The target was a RICIN domain-containing protein from Streptomyces.

Target sequence: GPGGAARPTPTARATWTFRPTGDGAYTVTNSATGALLGVDSTRIRDRAWGTVPTVTPRRGKSPAVGQQWFLIPDASPAGTFHLVNRYSGLVLGLSADPGRGAETVPVRTWTDTTHSAVGRGRTAAEQTLTLTPARG

Starting nanobody (VHH), numbered sequentially along the chain: QVQLVESGGGLVQPGRSLRLSCAASGYTSIILGMAWYRQAPGKQRELVASIDFLLSADYADSVKGRFTISRDNGKNTVYLQMNSLKPEDTAVYYCNVDDSDYWGQGTQVTVSS

Here is the predicted structure of the unmutated complex.
């Protein structure tokens, strides 16, 4: 590959860059690959609950609407937010299903600290993000 | 309070397998990335494998094809399946989340003929 990735961090695949679109949304770019997090806005089914988001290259001058996200601040704790996909209106979260990494689903409003059969130990933190400002 | 607990290490003969686990607790937000490092006596800690929240994985050249990293996002747990172990894999193995400076006690892997 090109020499532009000369010094990635040890977990560079875990680093994601948020860039404003200029109209209130953001793109979310994998720092190691440059690809954009999103869903396929050419498909109605990608508005469905449980859609697995992917990273895909920018295909034109502007990101597709499925590659755009709103950062919705949480009321508590301070400094956290949820990502809402501009195309689907669904929230990014971790998936508990084996073999799936993430999913877009409705917001989770509670945490199961008992590991009940219904809650399965899932938490609201699985949709909560913190943002570290980029340096430039 | 944040904790990382590594387990699954042991003494095994060359060619055998081990599966390491690391449970991350106390986190209040999505863990974007998880990784395994190892440190042999007298050497610097080195990256072995990493995996992001979308399950995309990367490996050091020395372990490609033998080791597999995986994660269970429902449990905030990362695993390292280590097959075809060699004496040079002998080290203390540590997990790490989000490229942090926090490290647990690690789990010892010893591969000896």
């Amino acid at each position: 590959g090109p020499g532009g990735a000369a010094r990635p961090t040890p977990t560079a695949r875990a680093t994601w860059t948020f860039r404003p679109t200029g109209d209130g949304a953001y793109t979310v770019t994998n720092s190691a690959t440059g690809a954009l997090l999103g869903v396929d806005s050419t498909r109605i089914r990608d508005r469905a609950w449980g859609t697995v988001p992917t990273v895909t290259p920018r295909r034109g001058k502007s990101p597709a609407v499925g590659q755009q996200w709103f950062l919705i601040p949480d009321a508590s704790p301070a400094g956290t937010f949820h990502l809402v996909n501009r195309y689907s209106g669904l929230v990014l979260g971790l998936s508990a299903d084996p073999g799936r990494g993430a999913e877009t689903v409705p917001v989770r409003t509670w945490t199961d600290t008992t590991h009940s059969a219904v809650g399965r130990g899932r938490t609201a933190a699985e949709q909560t993000l913190t943002l570290t400002p980029a340096r430039g | 309070q944040v904790q990382l607990v590594e387990s699954g290490g042991g003494l095994v003969q060359p060619g055998r397998s081990l599966r390491l686990s690391c449970a991350a607790s106390g986190y209040t937000s999505i863990i974007l990335g998880m990784a395994w490092y190892r440190q042999a006596p007298g050497k610097q800690r080195e990256l072995v494998a990493s995996i992001d929240f979308l399950l995309s994985a990367d490996y050091a050249d020395s372990v490609k094809g033998r080791f597999t990293i995986s994660r269970d996002n429902g449990k905030n747990t990362v695993y390292l399946q280590m097959n075809s172990l060699k004496p040079e894999d002998t080290a203390v193995y540590y997990c790490n989340v989000d490229d942090s400076d926090y490290w647990g006690q690690g789990t010892q892997v010893t591969v000896s003929s």

All structures and changes in binding described here were predicted by computation, and none was measured.

The first mutation was p.Ile30Val, in the binder's CDR1, and predicted affinity stayed about level with that of the starting design. Ile30 had rested against target Leu94 and the stretch from Glu126 to Leu129, while its backbone formed hydrogen bonds with the backbone of target Ala125 and Thr128. Valine, also branched and hydrophobic but one carbon smaller, lost the packing against Thr128 and kept the rest, which probably explained the tolerance. The starting design remained the parent, meaning the best design so far and the basis of the next variant.

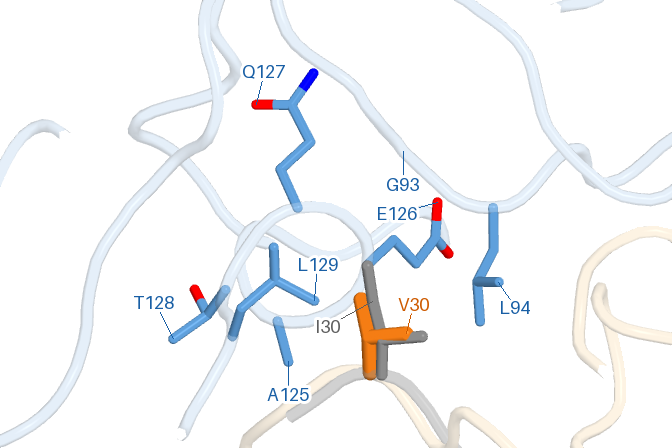
Binder mutation p.Ile30Val near target Leu94 and Ala125 to Leu129, with the old side chain in gray, the new one in orange and target residues in blue. These views use one predicted model apiece and draw its polar contacts as dashes; only those that persist from model to model count as bonds in the text.

In CDR3, p.Asp98Tyr seemed to diminish predicted affinity greatly. Binder Asp98 had made no consistent contact with the target, yet the tyrosine variant could not be placed on the target with confidence. The contacts did not explain this result, although a bulky ring may have crowded the interface or altered the loop. Aspartate was kept.

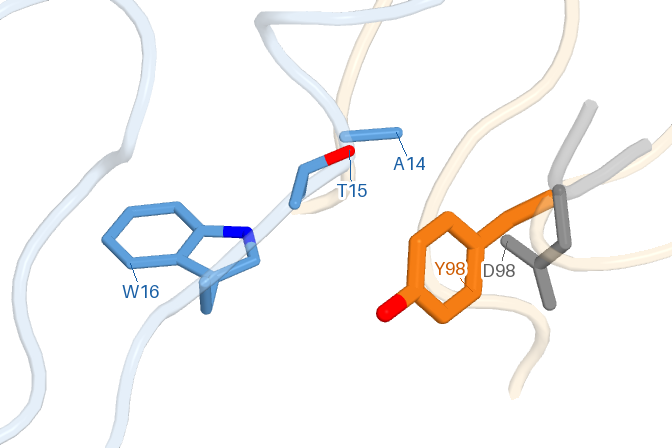
The p.Asp98Tyr variant laid onto the parent's pose, with target Ala14, Thr15 and Trp16.

Next to the parent, the CDR2 variant p.Leu55Asp was predicted to bind the target worse. Leucine had lain along the target loop of Gly99, Arg100 and Gly101, whereas aspartate reached only Gly101 and formed no salt bridge with Arg100. Binder Phe53 also lost its contact with target Leu94. New hydrogen bonds, from the backbone of binder Phe53 to that of target Ala102 and from binder Asn73 to the backbone of target Ser95, apparently did not compensate. The mutation was dropped.

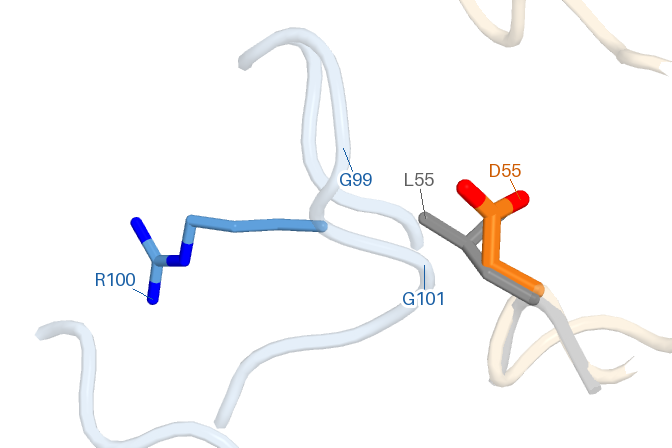
Binder mutation p.Leu55Asp beside target Gly99, Arg100 and Gly101.

With p.Asp52Asn, also in CDR2, modelled engagement with the target faded sharply. Binder Asp52 had only grazed target Arg13, Ala14, Trp16 and Asn30, but with asparagine no reliable complex emerged. Because the two side chains are almost the same size, the likely cause was the loss of negative charge near Arg13 or the altered hydrogen bonding. Asp52 stayed.

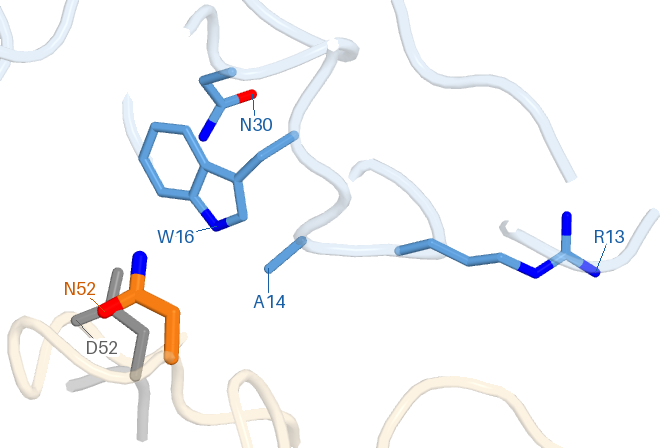
Binder mutation p.Asp52Asn among target Arg13, Ala14, Trp16 and Asn30.

Applied to the same parent, p.Ser50Leu was predicted to be beneficial for binding. The small serine at the start of CDR2 had made no lasting contact, whereas leucine reached target Arg13 and Ala14. Alanine's methyl group and the carbon stem of arginine both offer nonpolar surface, so added hydrophobic packing was a plausible source of the gain. This variant became the parent.

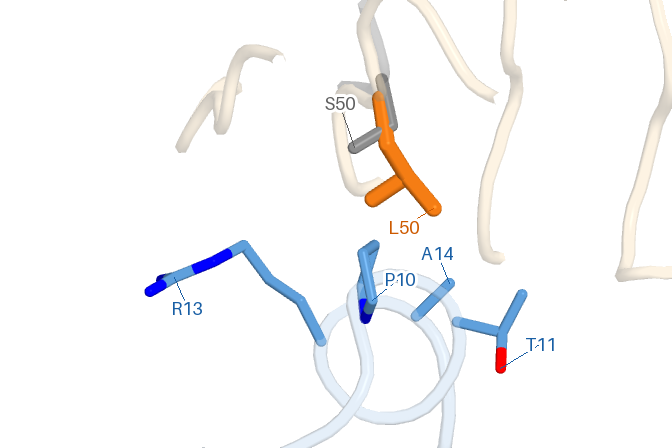
Binder mutation p.Ser50Leu with target Pro10, Thr11, Arg13 and Ala14.

After p.Ser56Thr in CDR2, computed affinity was essentially retained from the new parent. Serine had formed a hydrogen bond with target Arg13, and threonine made no persistent contact at all. That bond therefore seemed to contribute little, as is common when water can stand in for a polar partner. The parent kept Ser56.

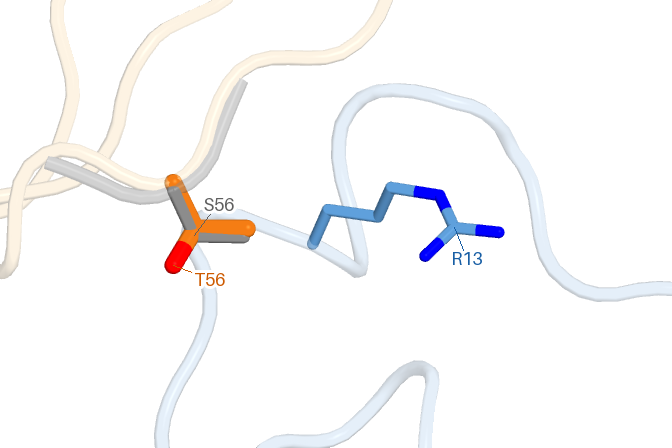
Binder mutation p.Ser56Thr beside target Arg13.

The mutation p.Leu55Gly appeared to lower affinity in the prediction. Without a side chain, binder position 55 gave up its packing along target Gly99 to Gly101 and merely brushed Gly101. Binder Asn73 again gained a hydrogen bond to the backbone of target Ser95, and again this did not offset the loss. Together, the aspartate and glycine variants suggested that this target loop favored being covered by a sizeable nonpolar side chain, and leucine stayed.

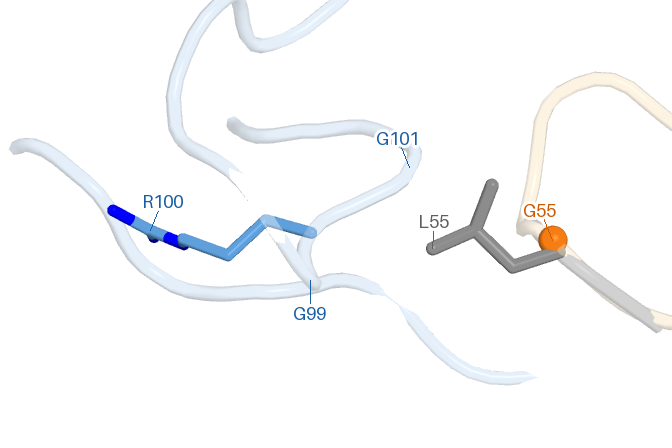
Binder mutation p.Leu55Gly beside target Gly99, Arg100 and Gly101.

Compared with the parent, the p.Phe53Ile variant was expected to bind far worse. From CDR2, Phe53 had nestled into a hydrophobic patch formed by target Trp16, Leu37, Leu92, Leu94 and Ala102. Isoleucine gave no dependable binding arrangement. Hydrophobicity alone was apparently insufficient, perhaps because a shorter, branched side chain could not span the surface that the flat ring had covered. The variant was set aside.

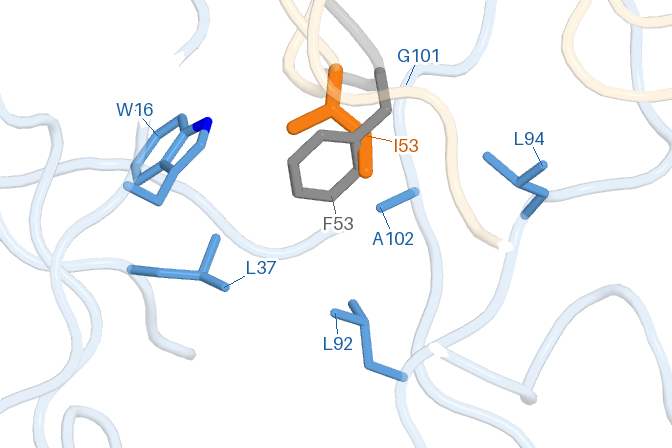
Binder mutation p.Phe53Ile among target Trp16, Leu37, Leu92, Leu94 and Ala102.

The p.Leu50Arg variant's predicted engagement with the target fell steeply. Binder Leu50 had leaned on target Arg13 and Ala14, and with arginine the nanobody found no well-defined position. A long, positive side chain beside Arg13 could have caused both repulsion and crowding. The parent was unchanged.

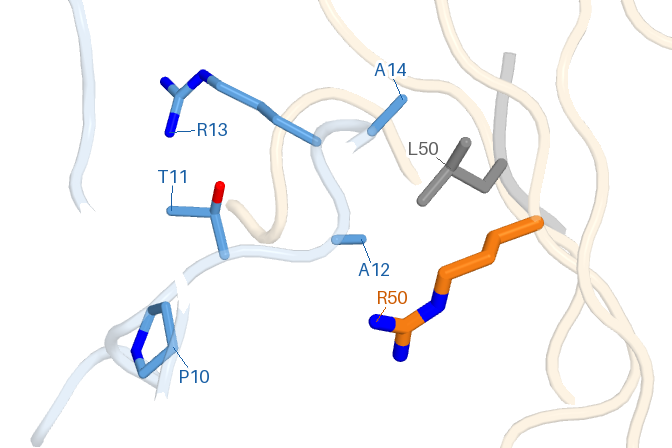
Binder mutation p.Leu50Arg along target Pro10 to Ala14.

In this binder, p.Phe53Thr was predicted to be severely detrimental to binding. The ring that had contacted target Trp16 and the surrounding leucines gave way to a small, partly polar side chain, and no trustworthy complex resulted. As with isoleucine, the likely problem was a poorly filled hydrophobic patch, here with the possible added cost of burying a hydroxyl group. Phenylalanine was kept.

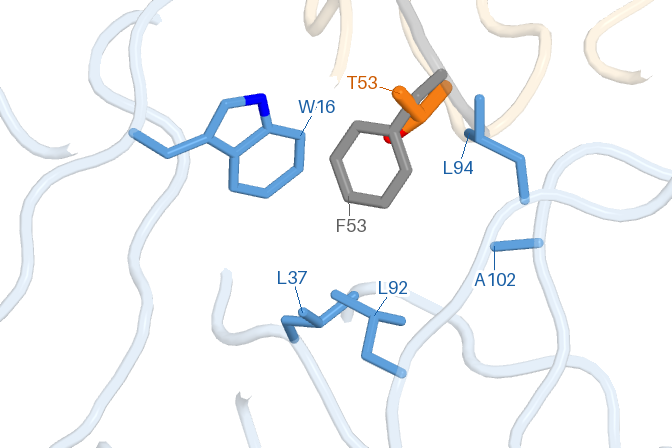
The p.Phe53Thr variant laid onto the parent's pose, with target Trp16, Leu37, Leu92, Leu94 and Ala102.

For p.Leu50Lys, computed affinity was greatly diminished versus the parent. Where leucine had packed against target Arg13 and Ala14, lysine left the binder's placement uncertain. This echoed the arginine variant, but since both residues are long and positive, the effects of length and charge could not be separated. Lysine was not carried forward.

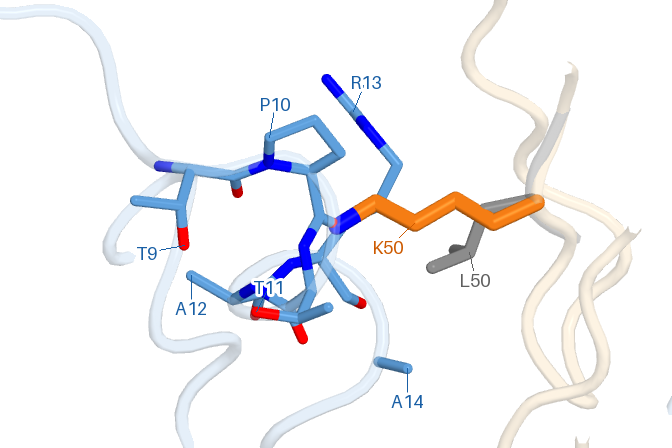
The p.Leu50Lys variant laid onto the parent's pose, with target Thr9 to Ala14.

At the same position, p.Leu50Val seemed to enhance predicted affinity. Valine kept the contact with target Arg13 and exchanged Ala14 for Thr11. Its neighbors adjusted too: in the binder's framework, Tyr37 now met target Pro8 and Leu47 moved from target Pro10 to Thr11, while binder Asp52 gained packing against target Arg13. A compact hydrophobic side chain may have let this target loop settle more closely on the nanobody, while still supplying the nonpolar surface that serine had lacked. The Val50 variant became the parent.

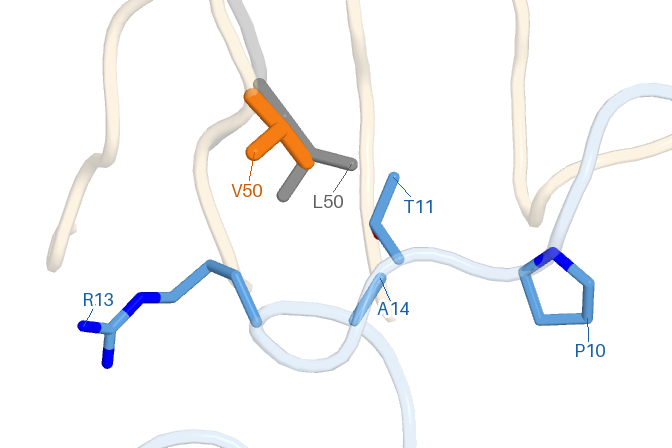
Binder mutation p.Leu50Val with target Pro10, Thr11, Arg13 and Ala14.

Set against this parent, the p.Asp52Trp variant was modelled as binding far worse. Binder Asp52 by now lay against target Arg13 and Trp16 and formed a salt bridge with Arg13. Tryptophan yielded no convincing bound structure, probably because it removed the charge and forced a large ring into a site suited to a small side chain. It was discarded.

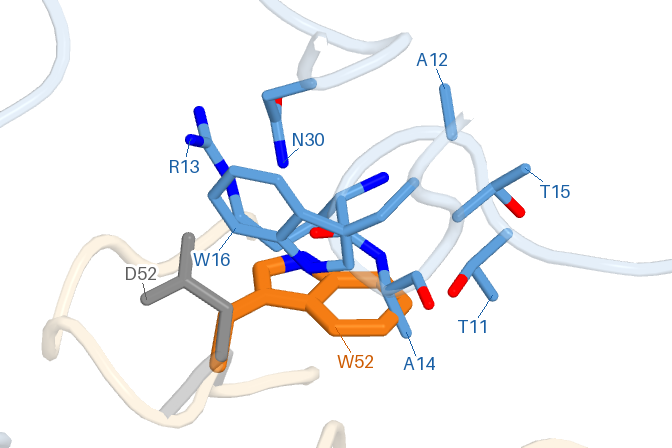
The p.Asp52Trp variant laid onto the parent's pose, with target Thr11 to Trp16 and Asn30.

The engagement predicted for the CDR2 variant p.Leu54Tyr weakened drastically. Binder Leu54 had touched target Trp16 and Leu37, sharing the hydrophobic patch with binder Phe53, and with tyrosine the complex could not be modelled reliably. A patch that suited a ring at position 53 may have had no room for a second one, or no partner for its hydroxyl group. Leu54 remained.

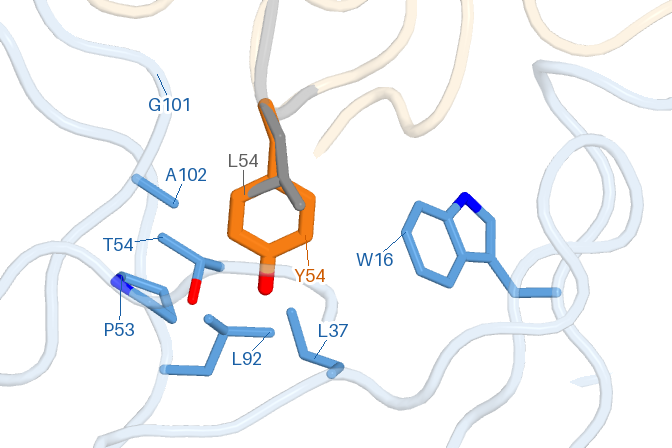
The p.Leu54Tyr variant laid onto the parent's pose, with target residues including Trp16, Leu37, Pro53 and Leu92.

Introduced into CDR3, p.Tyr102Phe was predicted to be roughly neutral for binding. Neither residue made sustained contact with the target, so removing the hydroxyl group presumably changed little at the interface. The parent kept its tyrosine.

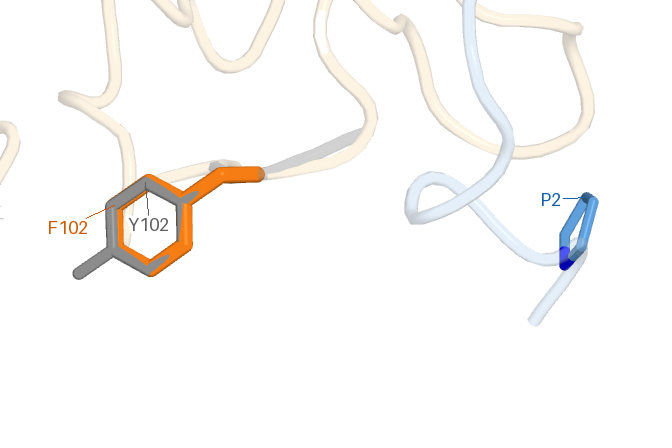
Binder mutation p.Tyr102Phe with target Pro2.

With p.Ser56Lys, expected affinity held at about the parent's level. In this parent, binder Ser56 rested against target Arg13, and lysine did the same, while framework Trp103 of the binder picked up a contact with target Pro2. Lysine was thus tolerated near Arg13 here, unlike at position 50, possibly because its charged tip could turn toward solvent. With no clear gain, serine stayed.

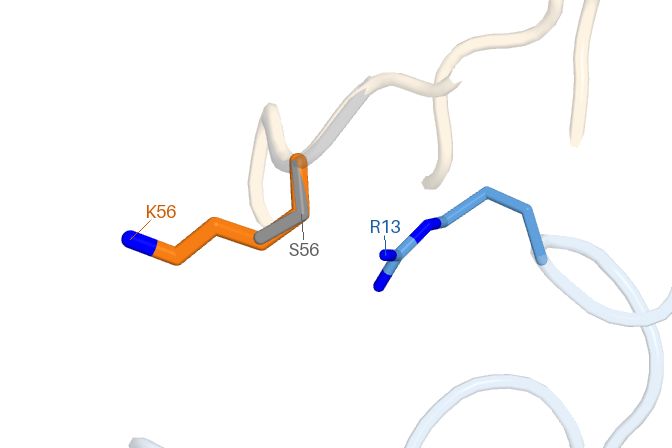
Binder mutation p.Ser56Lys beside target Arg13.

The mutation p.Asp52Gly appeared to reduce computed affinity greatly. Glycine removed the side chain that had paired with target Arg13 and pressed against target Trp16, and no credible binding mode was found. Extra loop flexibility may have contributed, but the feature shared with the asparagine and tryptophan variants was the missing carboxylate. Asp52 was retained.

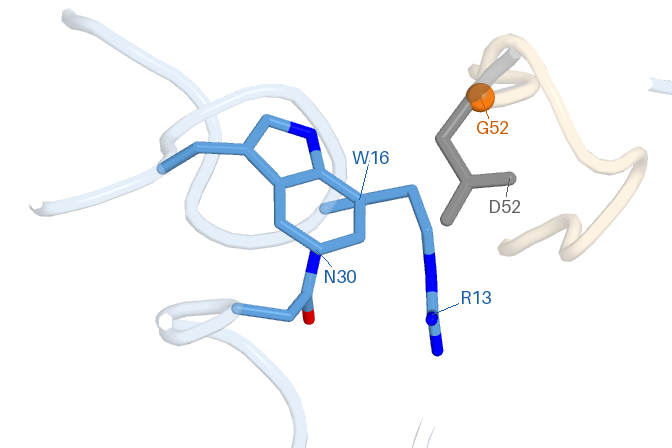
The p.Asp52Gly variant laid onto the parent's pose, with target Arg13, Trp16 and Asn30.

The best design overall differed from the start only by p.Ser50Val, reached by way of leucine. It was predicted to bind far better than the starting nanobody, and its interface was modelled with confidence.

Final sequence: QVQLVESGGGLVQPGRSLRLSCAASGYTSIILGMAWYRQAPGKQRELVAVIDFLLSADYADSVKGRFTISRDNGKNTVYLQMNSLKPEDTAVYYCNVDDSDYWGQGTQVTVSS

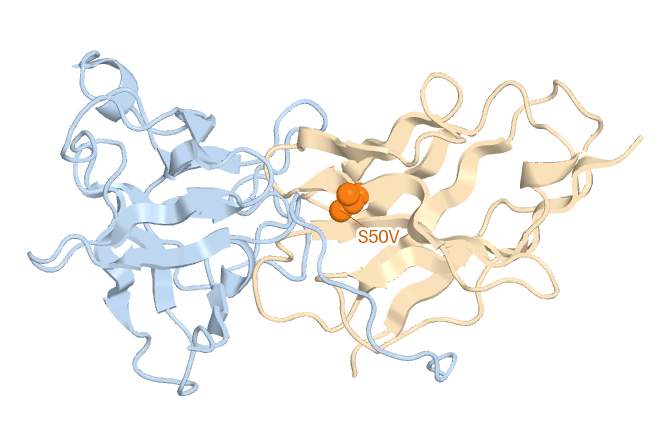
The whole final complex, with the target in pale blue, the binder in pale orange and the p.Ser50Val side chain as orange spheres.

Overall, the predictions favored a binder whose CDR2 matched both the target's hydrophobic patch and its loop around Arg13. The patch around target Trp16 and Leu37 was best served by an aromatic Phe53 and an aliphatic Leu54, with binder Leu55 covering target Gly99 to Gly101 alongside. The Arg13 loop favored a compact hydrophobic residue at binder position 50 and a small, negative one at 52. Binder Asp58 also formed a salt bridge with Arg13 in the final model, though its contribution was not tested.

Around this core, binder Ile30 supplied packing and backbone hydrogen bonds near target Ala125 to Leu129, and valine served about as well. Framework Tyr37, Leu47 and Trp103 and CDR3 Asp99 and Asp101, all untested, contacted the target between Ala5 and Thr11. Binder positions 56 and 102 tolerated the substitutions tried without clear benefit. The predictions argued against long, positive side chains at binder position 50, loss of the carboxylate at 52, smaller branched residues at 53, aspartate or glycine at 55, and tyrosine at 54 or 98.